Redesigning a minibinder against a spore coat protein

A tryptophan, the only one in the target, sits at the very end of its chain, just past a strand rich in isoleucine. The target is a spore coat protein from Bacillales, or possibly one domain of it.

Target sequence: MSSNKEESEHVLCGALVELKSFQDLLKDSPTKYFGNLLAKIVGTDTIPFFLITKTGDLLSLIDTDECFETNYFRVESIDREKCCTTISLLRPLDIEGNLCNSLCDVVRLEKSPTCKVVDLSSVCAIQPLDTKLLTRKIIIEPKW

Starting minibinder, 76 residues: GYVAVFRDPRERLEAVMEEYPGVRLELAEEDGEPVLKIRLKEDDLEPILLMARFLRFMGEEVTVKDKETGEIIDSN

The two are predicted to dock like this:
Amino acid sequence: MSSNKEESEHVLCGALVELKSFQDLLKDSPTKYFGNLLAKIVGTDTIPFFLITKTGDLLSLIDTDECFETNYFRVESIDREKCCTTISLLRPLDIEGNLCNSLCDVVRLEKSPTCKVVDLSSVCAIQPLDTKLLTRKIIIEPKW
Amino acid sequence: GYVAVFRDPRERLEAVMEEYPGVRLELAEEDGEPVLKIRLKEDDLEPILLMARFLRFMGEEVTVKDKETGEIIDSN
């Protein structure tokens, strides 16, 4: 019973570690082409994601200081041994730059300084956000 | 700053080419399907394959081709 819960947490923890490693490539690429260029092509230095609770809902967290609620997160750090994840809250904005709660109206995500520690025991899935920004086949031709 | 923008990438791609003159980005069509061609002067394949792997992680279909021969070096 508790072993099934612990196995699920290990899978989720591993997925977040992998997500963080890809996100870090946007900041610390060892080449002139990967770190800065890739971030600019995709338009972000963040891989935003949803957390889906065991009831099937998107996890929603509130920043009472800046008065917003969000489902959109950025991974900041993971304690792999404890499976504790620090996330930052992202501000969902519509085309006019206003906070919006409708998924269909969100056109931008803005970083906030607000971080939360999340216990993955209440989470059943992690859903990286499909950016749709490059929803095309991509052909890379080196030696141009 | 913003972390994600759900818009047409054309303006962003043009800005990238202005900043990176060794990069050409082209919105094109192959076999009736829209494609994005990324042409790089880089001849070391290791960083290119890492870029492809990252884009596939983001959900993109990516092919790395030798421009001169048309040979597929790497694909999904």

The binder's second and third strands pair with the target's K137 to E141, leading up to that tryptophan, W144. Its two helices meet the target's helices, and its opening loop follows the target strand around L109. Every structure here is computed, and each verdict on binding comes from those models, with nothing measured. Each round makes substitutions in the incumbent, the best binder so far.

What happens with Y2F+E61M? In the binder's opening loop, Y2 rests on target R108; in its third strand, E61 touches target K137 and pairs backbones with I138.

Result: The variant is far less likely to bind, by the model. It cannot be placed reliably, so no contacts explain the loss.

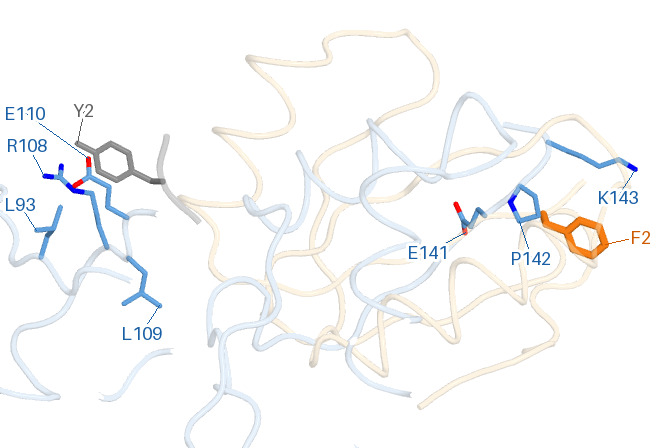
Y2F, laid onto the earlier design's pose near target R108 and E110, with the old side chain gray, the new orange and target residues blue. The close-ups each come from a single predicted structure, whose polar contacts are dashed; the description keeps to bonds found in a majority of the models.

How does Y2K+F57I fare? Binder Y2 again gives up its ring beside target R108, while F57, on the second helix, lies against target L19, F22 and I47.

Result: The modelled interaction gets weaker. K2 puts a positive charge near target R108, I57 keeps only target F22, and binder F6 loses target V107 and L129. Repulsion and reduced hydrophobic contact may both contribute.

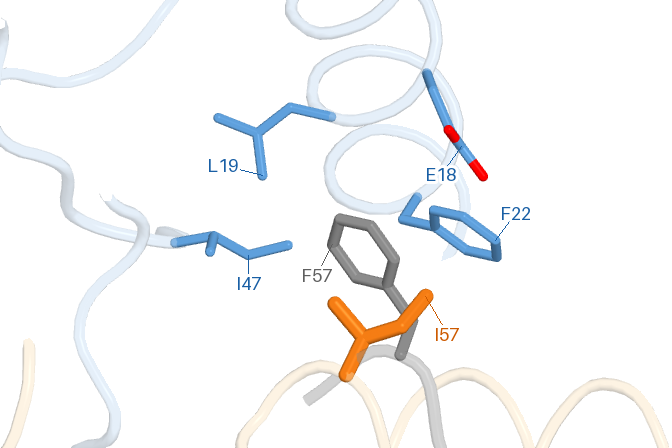
F57I beside target E18, L19, F22 and I47.

What about Y2F+R24M+R39N+F54H? Besides Y2, this alters two strand arginines touching target W144, of which R39 also forms a salt bridge with target E141. Binder F54, on the second helix, nestles among target F22, L26, L38 and I47.

Result: The design comes out far behind in the prediction, without a dependable pose. Polar histidine may suit that oily patch poorly, though no substitution is isolated.

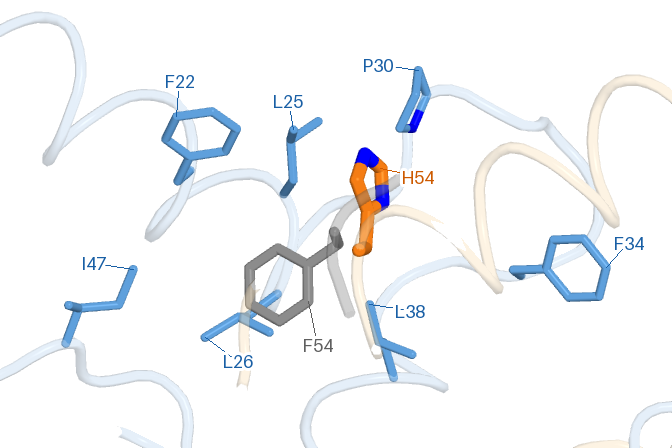
F54H among target F22, L26, L38 and I47.

Where does Y2R+L40Q lead? Binder Y2 contacts target R108, and L40, in the second strand, makes backbone hydrogen bonds with target E141, K143 and W144.

Result: The modelled interface deteriorates sharply, and its geometry becomes uncertain. Arginine could repel target R108. Glutamine can make the same backbone bonds, so any cost there presumably lies in its polar side chain.

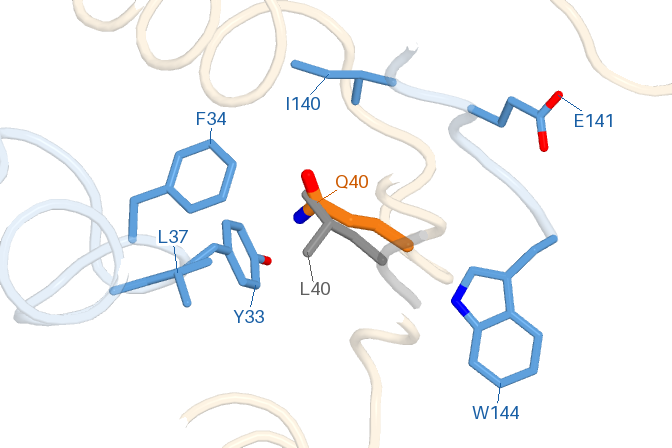
L40Q near target F34, L37, I140 and W144.

What would you expect of E42F+L50Q? The binder's loop residue E42 touches target Y33 and bonds to the backbone of K143; L50, on the second helix, meets target L25.

Result: Binding is less likely, by the model, and no trustworthy arrangement emerges. Losing a contact between two leucines is one plausible cost.

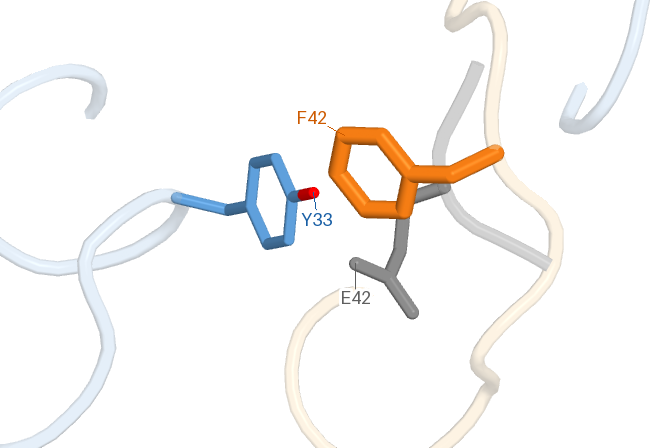
E42F beside target Y33.

And P21V+R39D+F57D+E61Q? Binder P21, in a loop, grazes target W144. R39 pairs its charge with target E141, F57 covers target L19, F22 and I47, and E61 lies against target K137.

Result: The modelled interaction gets much weaker, leaving the binder's position unresolved. The aspartates are suspects: one would face a glutamate, the other a largely hydrophobic surface.

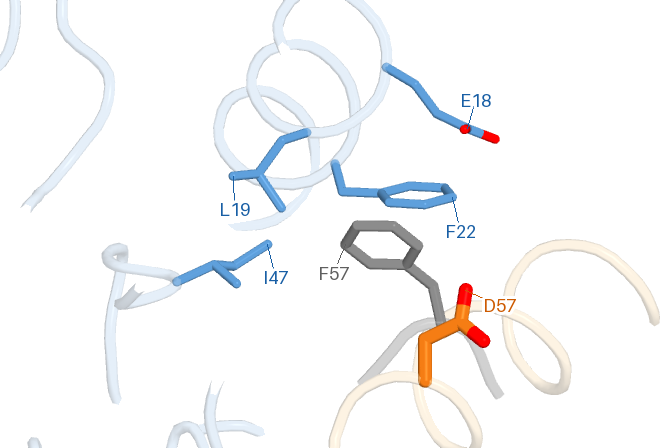
F57D beside target E18, L19, F22 and I47.

What does R39Q+L55F do? Binder R39 has its salt bridge to target E141 and leans on W144, while L55, on the second helix, touches only target I138.

Result: The modelled interface improves, and this becomes the incumbent. Q39 hydrogen bonds to target E141 and, through backbone, W144. F55 adds target L38, V42 and L134, suggesting that the larger ring fills space between helix and strand, though either substitution could be responsible.

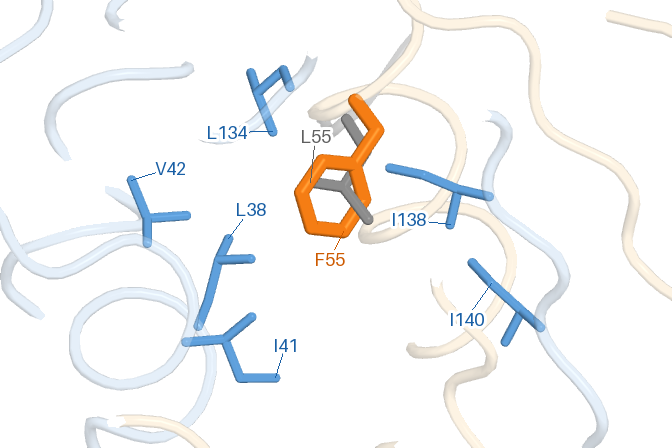
L55F among target L38, V42, L134 and I138.

How about E19K+E42G+F57M+M58L? On the binder's first helix, E19 forms a salt bridge with target K40. E42 bonds to the backbone of target K143, F57 contacts target E18, L19 and F22, and its neighbour M58 meets target I47.

Result: This falls far behind in the prediction, with no reliable placement. Charge reversal beside target K40, a looser loop and a lost ring could each matter.

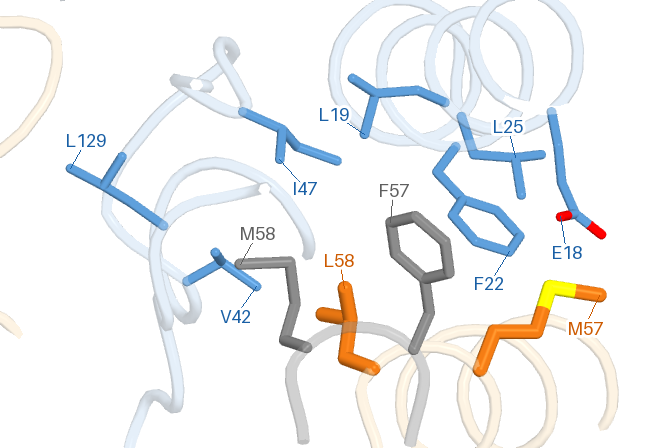
F57M+M58L near target L19, F22 and I47.

Which way does K41Q+A52L go? Binder K41, in a loop, rests on target W144; A52, on the second helix, only brushes target I140.

Result: The modelled interface deteriorates. Both new residues keep the old contacts, while binder E42 loses its backbone bond to target K143 and F54 loses target L25. Other contacts appear, so the cause is unclear.

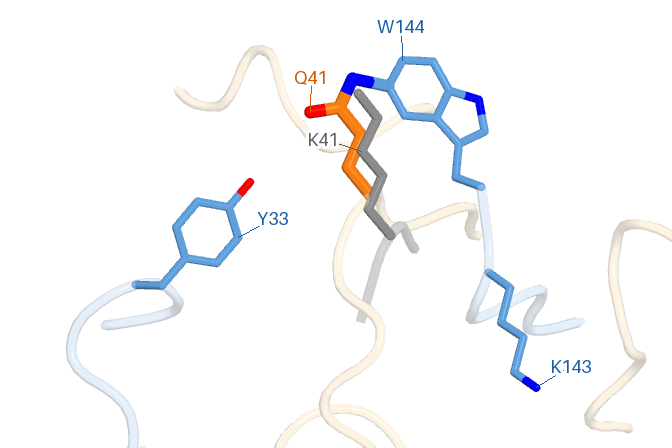
K41Q beside target Y33, K143 and W144.

What follows from F6E+E60Y? In the incumbent's opening loop, F6 touches target L133. E60, in the loop after the second helix, contacts target I138 and the backbone of T135, and lies near the like charge of D130.

Result: The pair comes out ahead in the prediction and is carried forward. E6 scarcely reaches target K132, but Y60 hydrogen bonds to target T131 and the backbones of K132 and L133, and lies against L133, R136 and I138. Replacing a repelled charge with a ring that can hydrogen bond plausibly helps, although the substitutions are not separated.

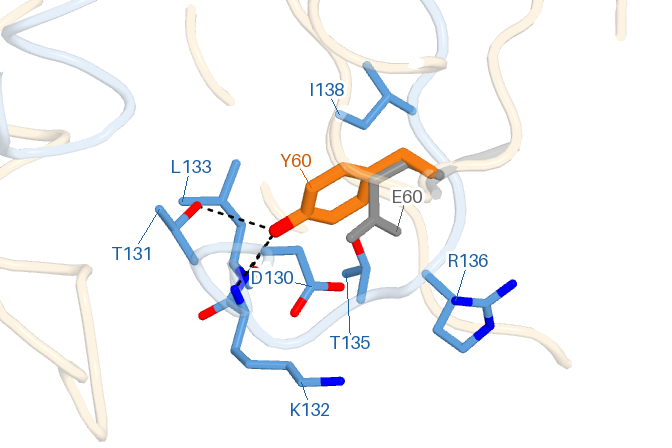
E60Y among target D130, T131, L133, R136 and I138.

What comes of E6L+R10M? Binder E6 makes only glancing contact with target K132, as does R10, on the first helix, with target L134.

Result: The variant is less likely to bind, by the model. L6 gains a backbone bond with target V107 and M10 settles on target L134, but binder G1 and Y2 lose hydrogen bonds to target K111 and E110, respectively. Those losses may outweigh the gains.

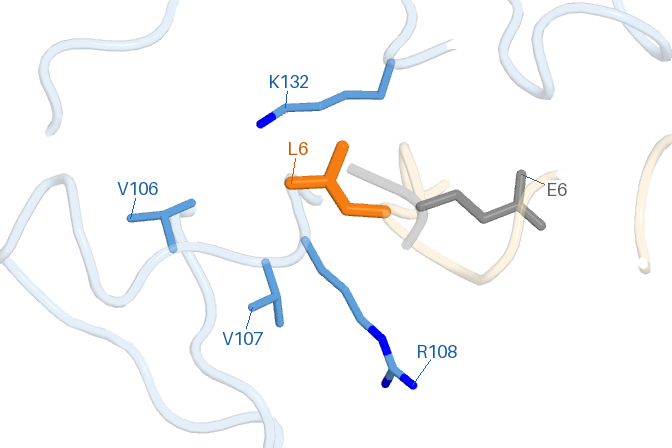
E6L near target V106, V107, R108 and K132.

How does E6F+Q39R+I73Y+D74S compare? It restores two starting residues, where E6 skims target K132 and Q39 bonds to target E141 and W144. In the binder's fourth strand, I73 hardly reaches target P142 and D74 has no consistent partner.

Result: The modelled interaction gets stronger, giving a new incumbent. F6 lies against target V106, V107, L109 and K132 and pairs backbones with V107. R39 recovers its salt bridge, and Y73 rests on target P142; S74 makes no lasting contact. The added aromatic packing may help, but credit belongs to the set.

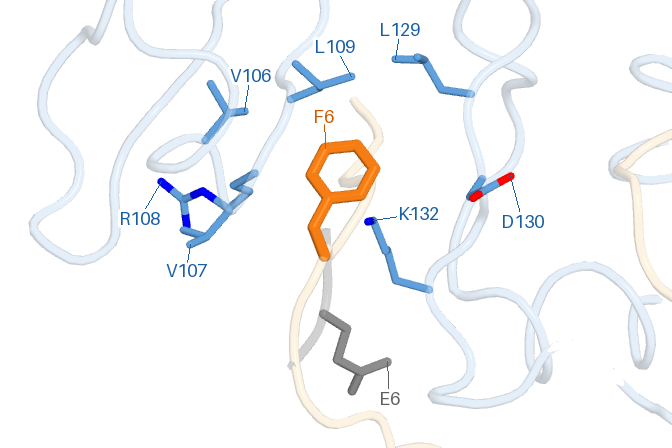
E6F among target V106, V107, L109 and K132.

What of I38M+L40F, both in the binder's second strand? Each pairs backbones with the target's tail; I38 also touches target I138 and I140, and L40 now touches target F34.

Result: The prediction is about level, and the incumbent stays. M38 keeps the same partners, while F40 trades target F34 for L37 and I140. The backbone bonds survive, which may explain the tolerance.

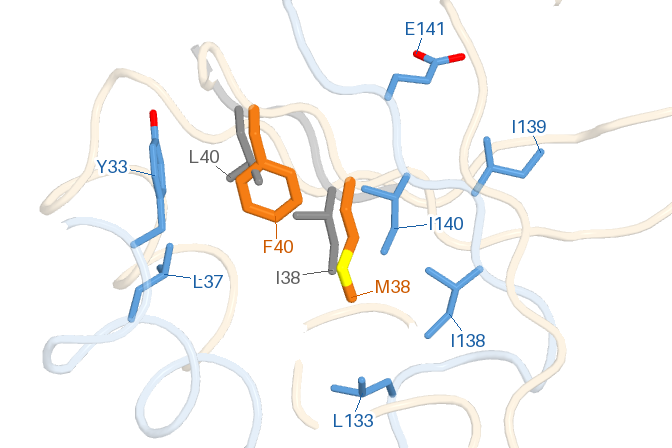
I38M+L40F near target L37, I138, I140 and E141.

What is the effect of F55Y+T63V? Binder F55 sits among target L38, V42, L133 and I138, and T63, in the third strand, pairs backbones with target I138 and I140.

Result: The design is far less likely to bind, by the model, and finds no convincing pose. Burying a hydroxyl among hydrophobic side chains could be costly, though T63V may share the blame.

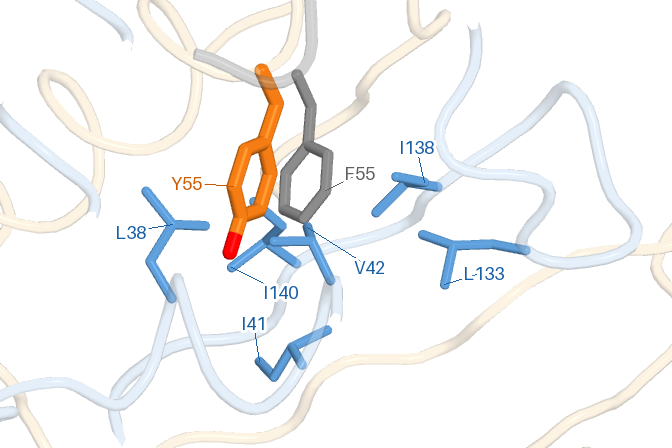
F55Y, laid onto the earlier design's pose among target L38, V42, L133 and I138.

Where does Y2F+P47A land? Binder Y2 now touches target D45 and K111, while P47, on the second helix, meets target T31 and F34.

Result: Predicted binding is essentially unchanged, so the incumbent holds. F2 contacts target T44 and D45, and A47 contacts target P30. The tyrosine hydroxyl seems dispensable here, which casts suspicion on E61M in the first round, albeit in a different background.

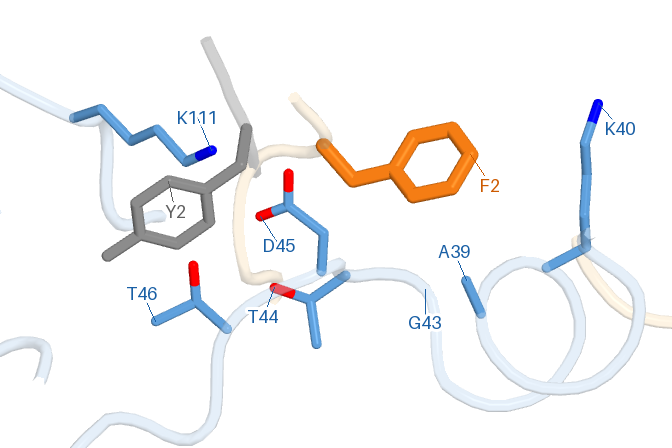
Y2F near target T44, D45 and K111.

What do you make of P9S+L36Y? On the binder's first helix, P9 lies against target L133 and L134; in its second strand, L36 pairs backbones with target K137 and I139.

Result: The modelled interface deteriorates greatly. S9 has no stable contact, while Y36 keeps the backbone bonds and adds target I138. Lost proline packing or crowding by tyrosine might be responsible.

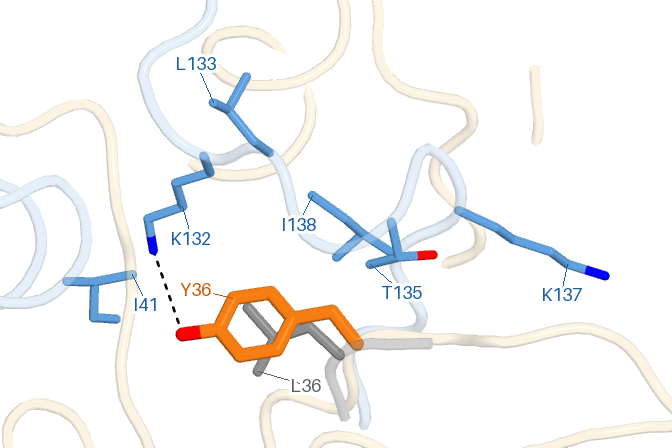
L36Y near target I41, L133, K137 and I138.

The best design overall is the incumbent from round twelve, which differs from the start by L55F+E60Y+I73Y+D74S. It comes out far ahead of the start in the prediction, with a confidently modelled interface.

Its sequence: GYVAVFRDPRERLEAVMEEYPGVRLELAEEDGEPVLKIRLKEDDLEPILLMARFFRFMGYEVTVKDKETGEIYSSN

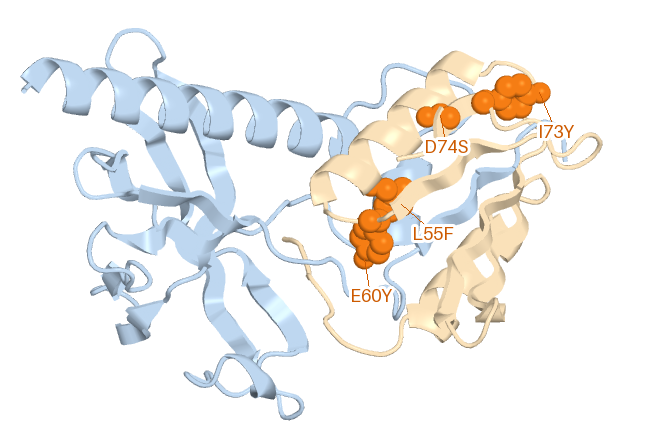
The whole final complex, with the target pale blue, the binder pale orange and side chains that differ from the start as orange spheres.

So what does this target want? The predictions favor a binder that flanks the target's K137 to E141 with two strands, using backbone bonds from binder positions 36, 38 and 40 on one side and 61, 63 and 65 on the other. They favor a hydrophobic helix face, with binder F54, F55 and F57 covering target L19, F22, L38, V42 and I47. Around this core, the favored combination has binder Y60 and P9 against the target loop around L133, F6 on target V107 and L109, and Y73 on target P142. Binder E19 complements target K40, and arginine or glutamine at binder position 39 meets target E141 and W144.

The predictions disfavor designs with polar groups at binder positions 50, 54, 55 or 57, or with like charges facing target K40, R108 or E141. Because every round combines substitutions, each preference for a single position remains an inference.